How does a small helical protein hold on to a surface where greasy side chains, charged groups and exposed backbone lie side by side? Burying the greasy parts is generally favorable, but every polar group stripped of water needs a new partner. That was the problem posed by our target, an alpha/beta hydrolase from Burkholderiaceae, at a site built from strands, helices and loops.

The target had this sequence: MSNCSKSAWPPRVVTVPGLHGSEGAHWQSWLERQFARTLRIEQDDWEAPHLARWANAVRDTLARERGPFVLAAHSFGCLAAAHALLRGDLAADVAGVLFVAPASPAKFAFAGSFEARRLSVPSILIGSETDPWMALADARELARHLGSAFVNLGDAGHINTAAGFGPWPRAKYFIDTLVHCAAPQRFREDEEGGRLERRAPSLPQRAPAFAI

We started from this minibinder of 76 residues: MSAKEVYKALSFEELRKIIKDEGDKIDMEELIFYVQSQPDGHEFMIGLLKILSDYPEYSDAVDRGYDKFEKKEAAK

The two are predicted to dock like this:
Amino acid sequence: MSNCSKSAWPPRVVTVPGLHGSEGAHWQSWLERQFARTLRIEQDDWEAPHLARWANAVRDTLARERGPFVLAAHSFGCLAAAHALLRGDLAADVAGVLFVAPASPAKFAFAGSFEARRLSVPSILIGSETDPWMALADARELARHLGSAFVNLGDAGHINTAAGFGPWPRAKYFIDTLVHCAAPQRFREDEEGGRLERRAPSLPQRAPAFAI
Amino acid sequence: MSAKEVYKALSFEELRKIIKDEGDKIDMEELIFYVQSQPDGHEFMIGLLKILSDYPEYSDAVDRGYDKFEKKEAAK
């Protein structure tokens, strides 16, 4: 290993559940079975949607673990993940975020406020036309503020087990996309053979990653 | 324009202009399917999805393009 100072590649997939956690049939639980190294953010009280405390759990859990990480968040967990990234006290190497069915901050009574700003890492935000926790237009606007690519799943409810979201290969594709977009700048194992480059050796062949 | 021609875009701004000017002449379902089929399609996909965030009229076609690829992969 020629670069001992770098975190292990590929990134660990970290699930950030929403209220009530994510049971065994949930897509987040299915996603954890698709990768060799995963981690789930635990909350002290799954019934108390306190933005700062939930964001602290994200920060503190990741501080105890080796990154890099890619986050896969659901519902209120999306707000917790975004808040942890934006408030400036997260030291962990987060390489990308998948936000699934974010919940509107207005649905909750917590101290402080949630303010969306552009993230410094690639992200994808998934909305649903029938999500009772955030209107589709608000999800699209949140994605615009965060700088996320936006995906509308149509009539997908809250994108949870009850809406039919257990095994969900598309979620794995989105995670793989985020991992791929992070790779070229962070993990070079030697001067030639391990180096990842943008595959645009002449400019006509491909677009670069557009996350920024 | 064909998906193959769109995939040749050199930059985010070029892709944005193509979608703005030619989007109604592009089969978005086929574009999403094509991009997923490419070995290096992930970088293109995230940029394409960011652009398509401004075009809600393509949401159904995007969904169908993902479904089409998932069905192809499941049949293997």

All the structures were computed, so read every effect on binding as a prediction rather than a measurement. In each round, a script made one edit to the parent, meaning the best binder up to that point.

## Round 1: Gln36

Changing glutamine 36 to phenylalanine gave a design that was inferior by the score. The glutamine, in the binder's third helix, had rested against the target's Tyr173. Pairing two aromatic rings might sound attractive, but the variant could not be placed reliably on the target, so its contacts offered no explanation.

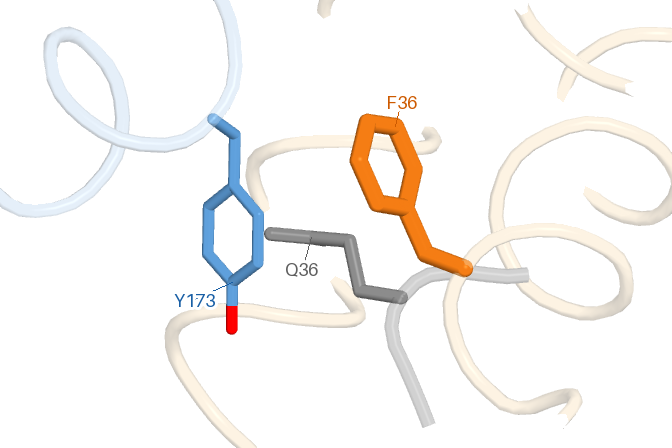
Glutamine 36 to phenylalanine, with the old side chain in gray, the new one in orange and the target's Tyr173 in blue. Dashes in these pictures mark polar contacts in a single prediction; some don't hold up in repeat predictions, and the text doesn't count them.

## Round 2: Ile46

Isoleucine 46 to arginine was predicted to destabilize the complex severely. From the binder's fourth helix, the isoleucine had nestled against the target's Ile124 and Cys181, and with arginine no dependable binding arrangement emerged. That nonpolar patch probably offered a charged group little in return for shedding its water.

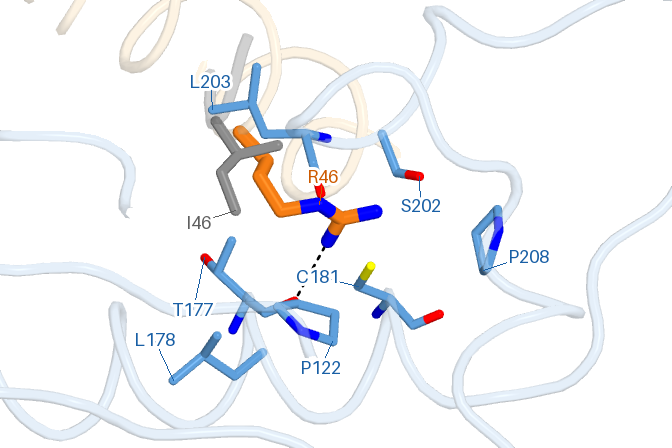
Isoleucine 46 to arginine, shown with target residues including Pro122, Thr177, Leu178 and Cys181.

## Round 3: Ile46

For isoleucine 46 to valine, the predicted effect was negative. Valine keeps the branched, hydrophobic character but has one carbon fewer. The variant's placement was uncertain, so we can only infer that reaching the target's Ile124 and Cys181 took length as well as greasiness.

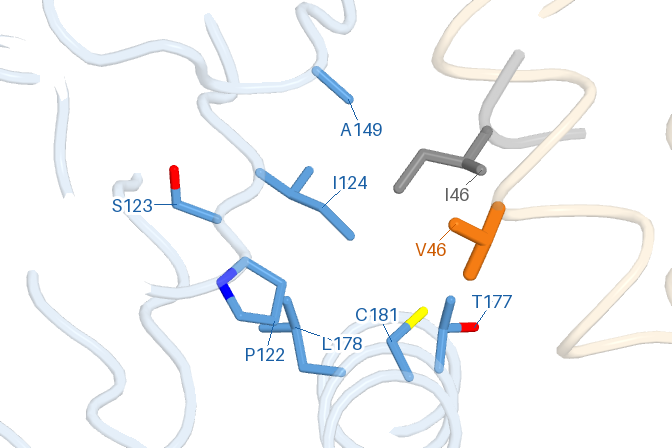
Isoleucine 46 to valine, with the target's Ile124, Ala149, Leu178 and Cys181 among the residues drawn.

## Round 4: His42

With histidine 42 to tryptophan, the binder was inferior by the score. The histidine, in the fourth helix, had lain along the target's helical residues Tyr173, Asp176, Thr177 and His180, and had hydrogen bonded to Thr177. Tryptophan yielded no trustworthy model of the complex, perhaps because its fused rings were too bulky there. The starting design remained the parent.

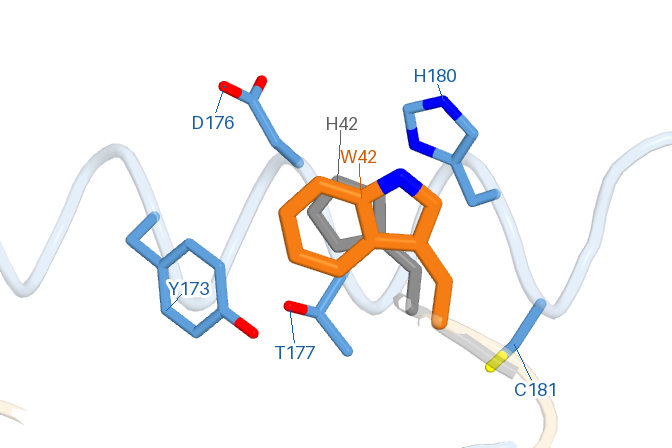
Histidine 42 to tryptophan, beside the target's Tyr173, Asp176, Thr177, His180 and Cys181.

## Round 5: Gly47

Glycine 47 to asparagine was predicted to stabilize the complex, and this variant became the parent. The glycine, in the fourth helix, had only grazed the target's Phe210, whereas asparagine settled against its Phe187. The binder shifted, and its Lys50 lost contact with the target's Ala211. The new contact may have helped, as may removing a flexible glycine from a helix.

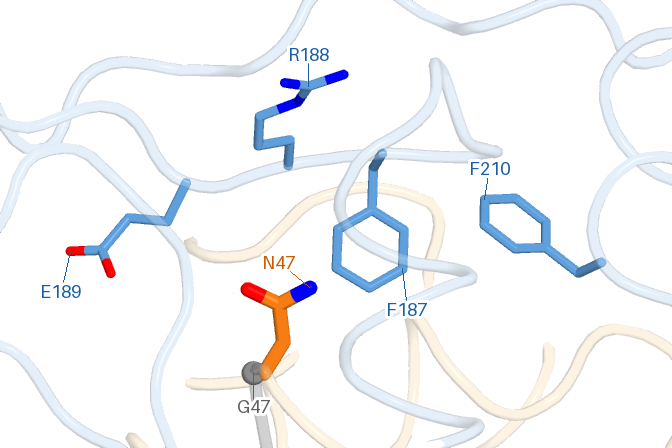
Glycine 47 to asparagine, with the target's Phe187, Arg188, Glu189 and Phe210.

## Round 6: Lys50

Lysine 50 to arginine left the score essentially unchanged, so the parent kept its lysine. Both side chains reached from the fourth helix to the target's Ala149. The binder moved, and arginine did not reproduce the lysine's salt bridge to the target's Glu189, suggesting that this bridge mattered little or that its loss was offset.

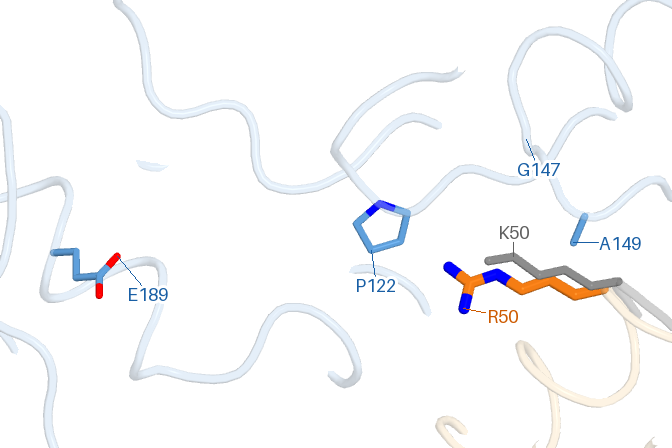
Lysine 50 to arginine, with the target's Pro122, Gly147, Ala149 and Glu189.

## Round 7: Met45

The predicted effect of methionine 45 to tryptophan was negative. Methionine, also in the fourth helix, had touched the target's Tyr173, while tryptophan spread across Ile124, Val151, Phe174 and Thr177. The binder's Ile46 gained contact with that threonine too. However, binder Leu49 left target Val151, and binder Asp67 lost its salt bridge to target Arg170. The large ring seems to have made its contacts at the expense of others.

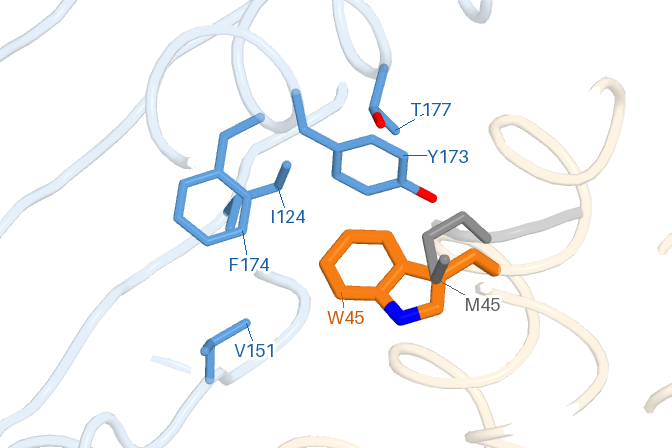
Methionine 45 to tryptophan, among the target's Ile124, Val151, Tyr173, Phe174 and Thr177.

## Round 8: Asn47

Asparagine 47 to glutamate proved inferior by the score, and asparagine stayed. The binder shifted, and where asparagine had leaned on the target's Phe187, glutamate merely brushed its Pro204. A plausible reading is that a useful contact had been traded for a charge without a partner.

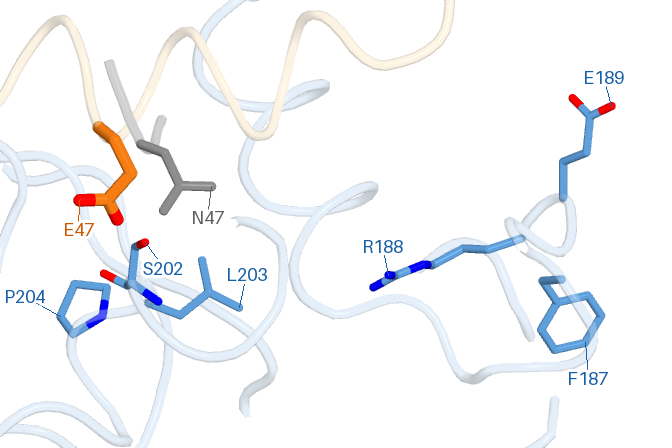
Asparagine 47 to glutamate, with target residues including Phe187, Glu189 and Pro204.

## Round 9: Phe44

Changing phenylalanine 44 to arginine was predicted to destabilize the complex. In the parent, this ring on the fourth helix met the target's Phe187. Arginine found no lasting contact, and the binder sat differently on the target. Losing the contact between aromatic rings may account for the result.

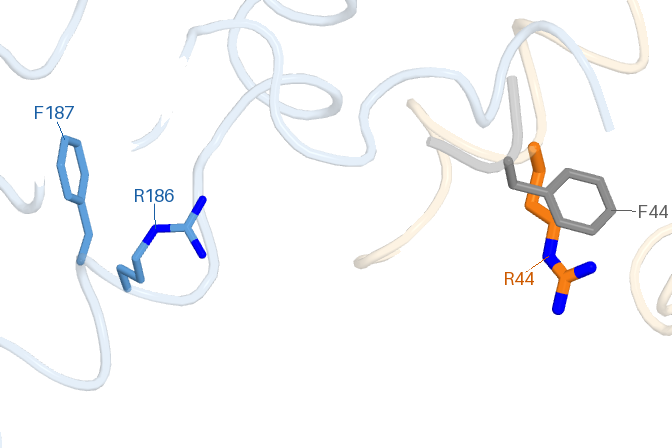
Phenylalanine 44 to arginine, with the target's Arg186 and Phe187.

## Round 10: His42

Histidine 42 to arginine had a strongly negative predicted effect. The parent's histidine still lay against the target's Tyr173, Asp176, Thr177 and His180, but the variant had no convincing placement. Although Asp176 might look like a partner for arginine, a flexible charged chain was apparently a poor substitute for a compact ring.

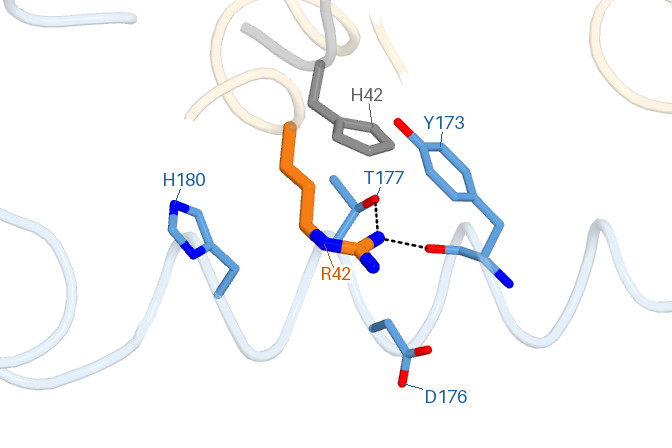
Histidine 42 to arginine, beside the target's Tyr173, Asp176, Thr177 and His180.

## Round 11: Glu70

Glutamate 70 to arginine was far inferior by the score. The glutamate, in the binder's fifth helix, had formed a salt bridge with the target's Arg170. Reversing the charge would bring two positive groups together, so repulsion is a likely cause, though the modeled complex was too uncertain to show it.

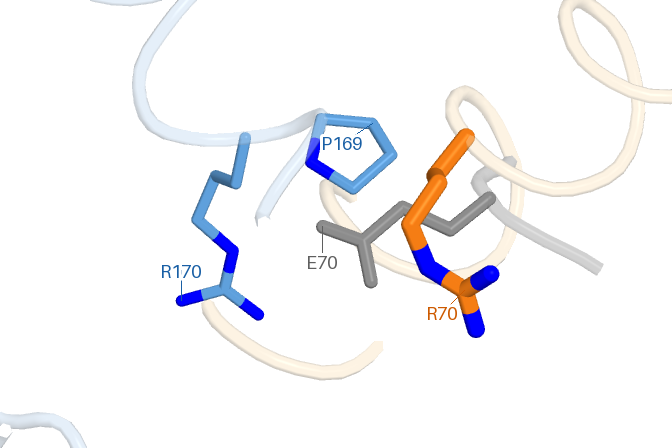
Glutamate 70 to arginine, with the target's Pro169 and Arg170.

## Round 12: His42

Histidine 42 to tyrosine was superior by the score and joined Asn47 in the parent. Tyrosine kept the contacts with the target's Tyr173, Asp176, Thr177 and His180 but gave up the hydrogen bond to Thr177, which was evidently dispensable. Taken with tryptophan and arginine, this suggested that a single aromatic ring suited this face of the target helix.

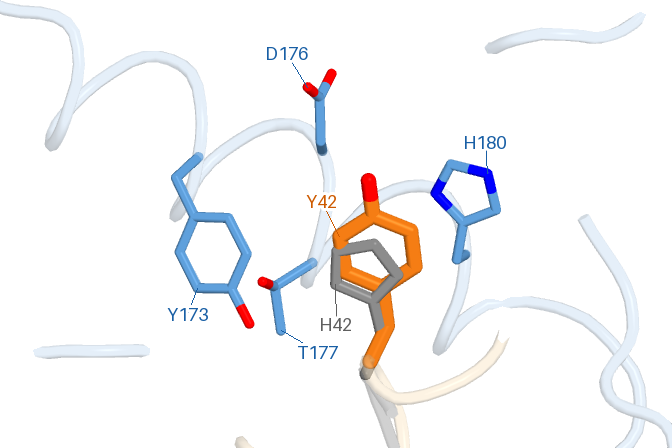
Histidine 42 to tyrosine, beside the target's Tyr173, Asp176, Thr177 and His180.

## Round 13: Ser53

Serine 53 to methionine was predicted to destabilize the complex greatly. The serine, in the fourth helix, had sat against Phe150 on a target strand and hydrogen bonded to its backbone. Methionine has no hydroxyl for that bond and needs more room. Either could have mattered, and no reliable arrangement emerged to tell them apart.

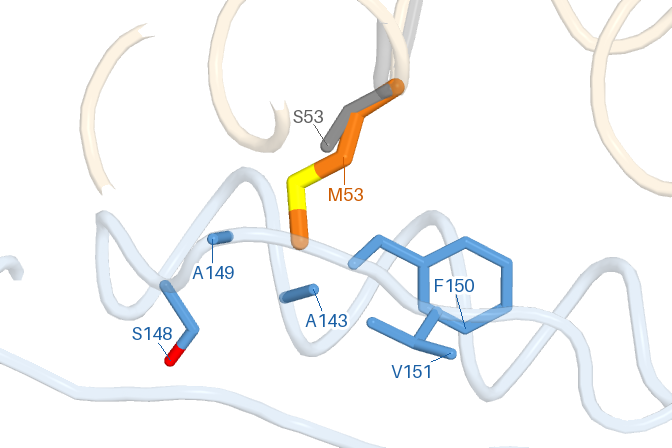
Serine 53 to methionine, with the variant laid onto the parent's pose near the target's Ala149, Phe150 and Val151.

## Round 14: Ser11

For serine 11 to tyrosine, the predicted effect was large and negative. This serine, in a binder loop, had only skimmed the target's Phe187, while tyrosine lay against its Pro204. The binder shifted, taking its Lys50 away from the like charge of target Arg118 but also breaking the bond from its Ser53 to the backbone of target Phe150. That loss may have outweighed any gain.

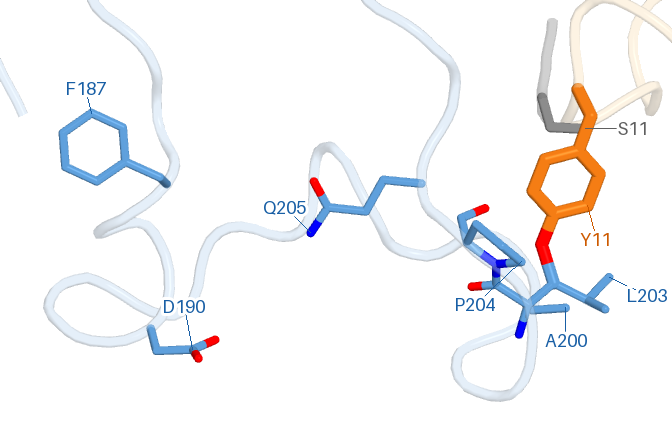
Serine 11 to tyrosine, with target residues including Phe187, Asp190 and Pro204.

## Round 15: Leu10

Leucine 10 to glutamate had a positive predicted effect and was carried forward. The leucine, in the same loop, had made glancing contact with the target's Arg186, Phe187 and Asp190, and glutamate held no steady partner. The binder shifted, bringing its Asn47 against the target's Phe210. Glutamate may simply have suited a position facing water, but the contacts did not settle the cause.

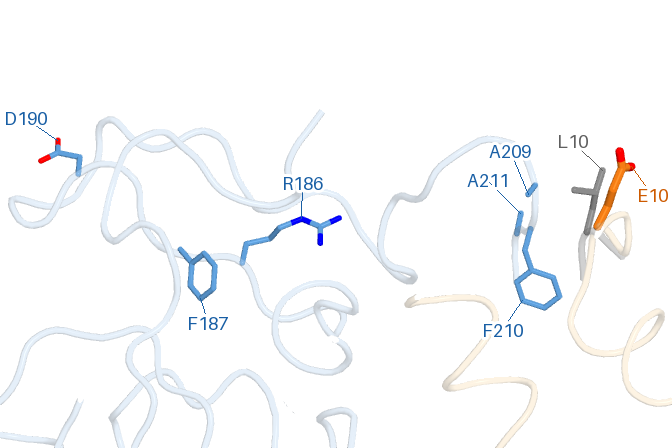
Leucine 10 to glutamate, with target residues including Arg186, Phe187, Asp190 and Phe210.

## Round 16: Asp63

Aspartate 63 to asparagine was predicted to stabilize the complex and entered the parent. The aspartate, in the fifth helix, had formed a salt bridge with the target's Arg170. Asparagine hydrogen bonded both to that arginine and to the backbone of the target's Asn152. An amide can donate as well as accept hydrogen bonds, which may have suited this spot.

The binder also shifted. Its Phe69 met the target's Tyr173 as its Tyr42 and Met45 left that ring, and its Glu70 reached the target's Pro169, so the benefit may have come partly from this rearrangement.

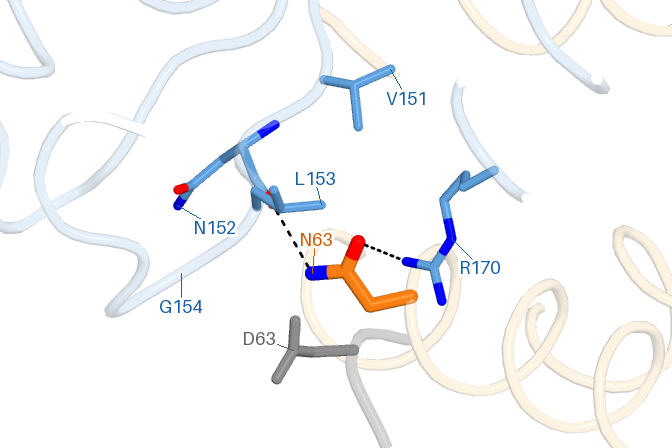
Aspartate 63 to asparagine, with target residues including Asn152, Leu153 and Arg170.

## Round 17: Phe12

Phenylalanine 12 to tyrosine was about level by the score and was not kept. In the parent, this residue of the second helix had no persistent contact with the target, and tyrosine only grazed the target's Phe187. An extra hydroxyl at the fringe of the interface presumably had little to do.

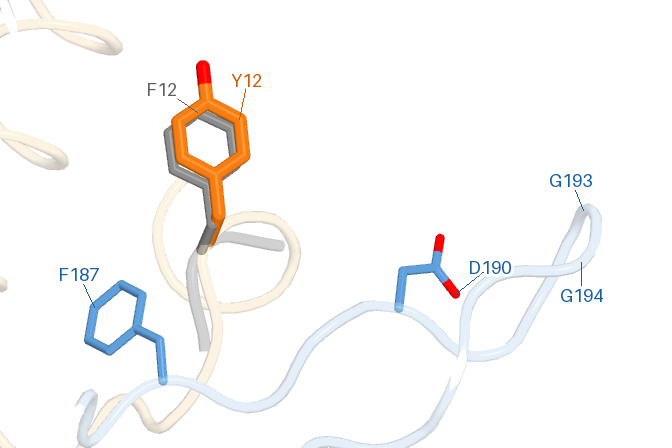
Phenylalanine 12 to tyrosine, with the target's Phe187, Asp190, Gly193 and Gly194.

## What the predictions favored

The best design overall was the parent from round 16, carrying Glu10, Tyr42, Asn47 and Asn63. It was far superior to the start by the score, and its interface was predicted with confidence.

Its sequence was: MSAKEVYKAESFEELRKIIKDEGDKIDMEELIFYVQSQPDGYEFMINLLKILSDYPEYSDAVNRGYDKFEKKEAAK

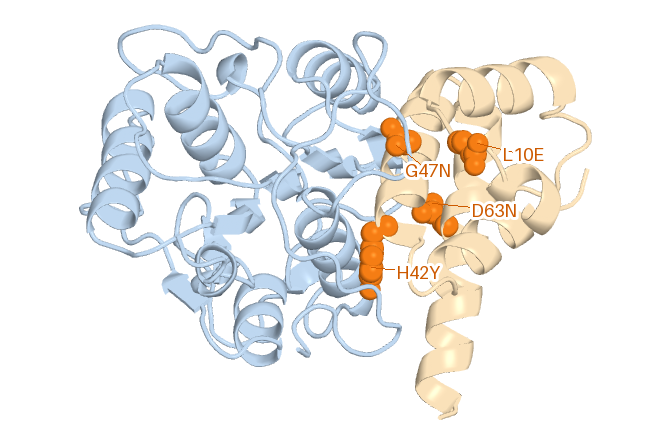
The whole final complex, with the target in pale blue, the binder in pale orange and the side chains that differ from the start as orange spheres.

Two binder helices carried the modeled interface. On the fourth, the predictions favored a single aromatic ring at position 42, ideally tyrosine among those tried, against the target's Asp176, Thr177 and His180. They favored the hydrophobic reach of isoleucine at 46, against target Ile124 and Cys181, and a small hydrogen bonding serine at 53, beside the backbone of target Phe150. Binder Leu49 covered target Val151, while lysine or arginine at 50 served about equally against target Ala149.

The fifth helix gathered around the target's Arg170, with a neutral amide favored at binder position 63 and salt bridges from Asp67 and Glu70. The binder's Tyr66 and Phe69 supplied aromatic contacts with target Tyr173, although positions 49, 66, 67 and 69 were never varied. Outside this core, the predictions preferred glutamate at binder position 10, serine at 11, phenylalanine at 44 and asparagine at 47.

They argued against arginine at binder positions 42, 44, 46 and 70, against valine at 46 and glutamate at 47, and against bulkier replacements at 11, 36, 45 and 53 or tryptophan at 42. Above all, they favored preserving the fit of the two helices over adding a contact that disturbed it.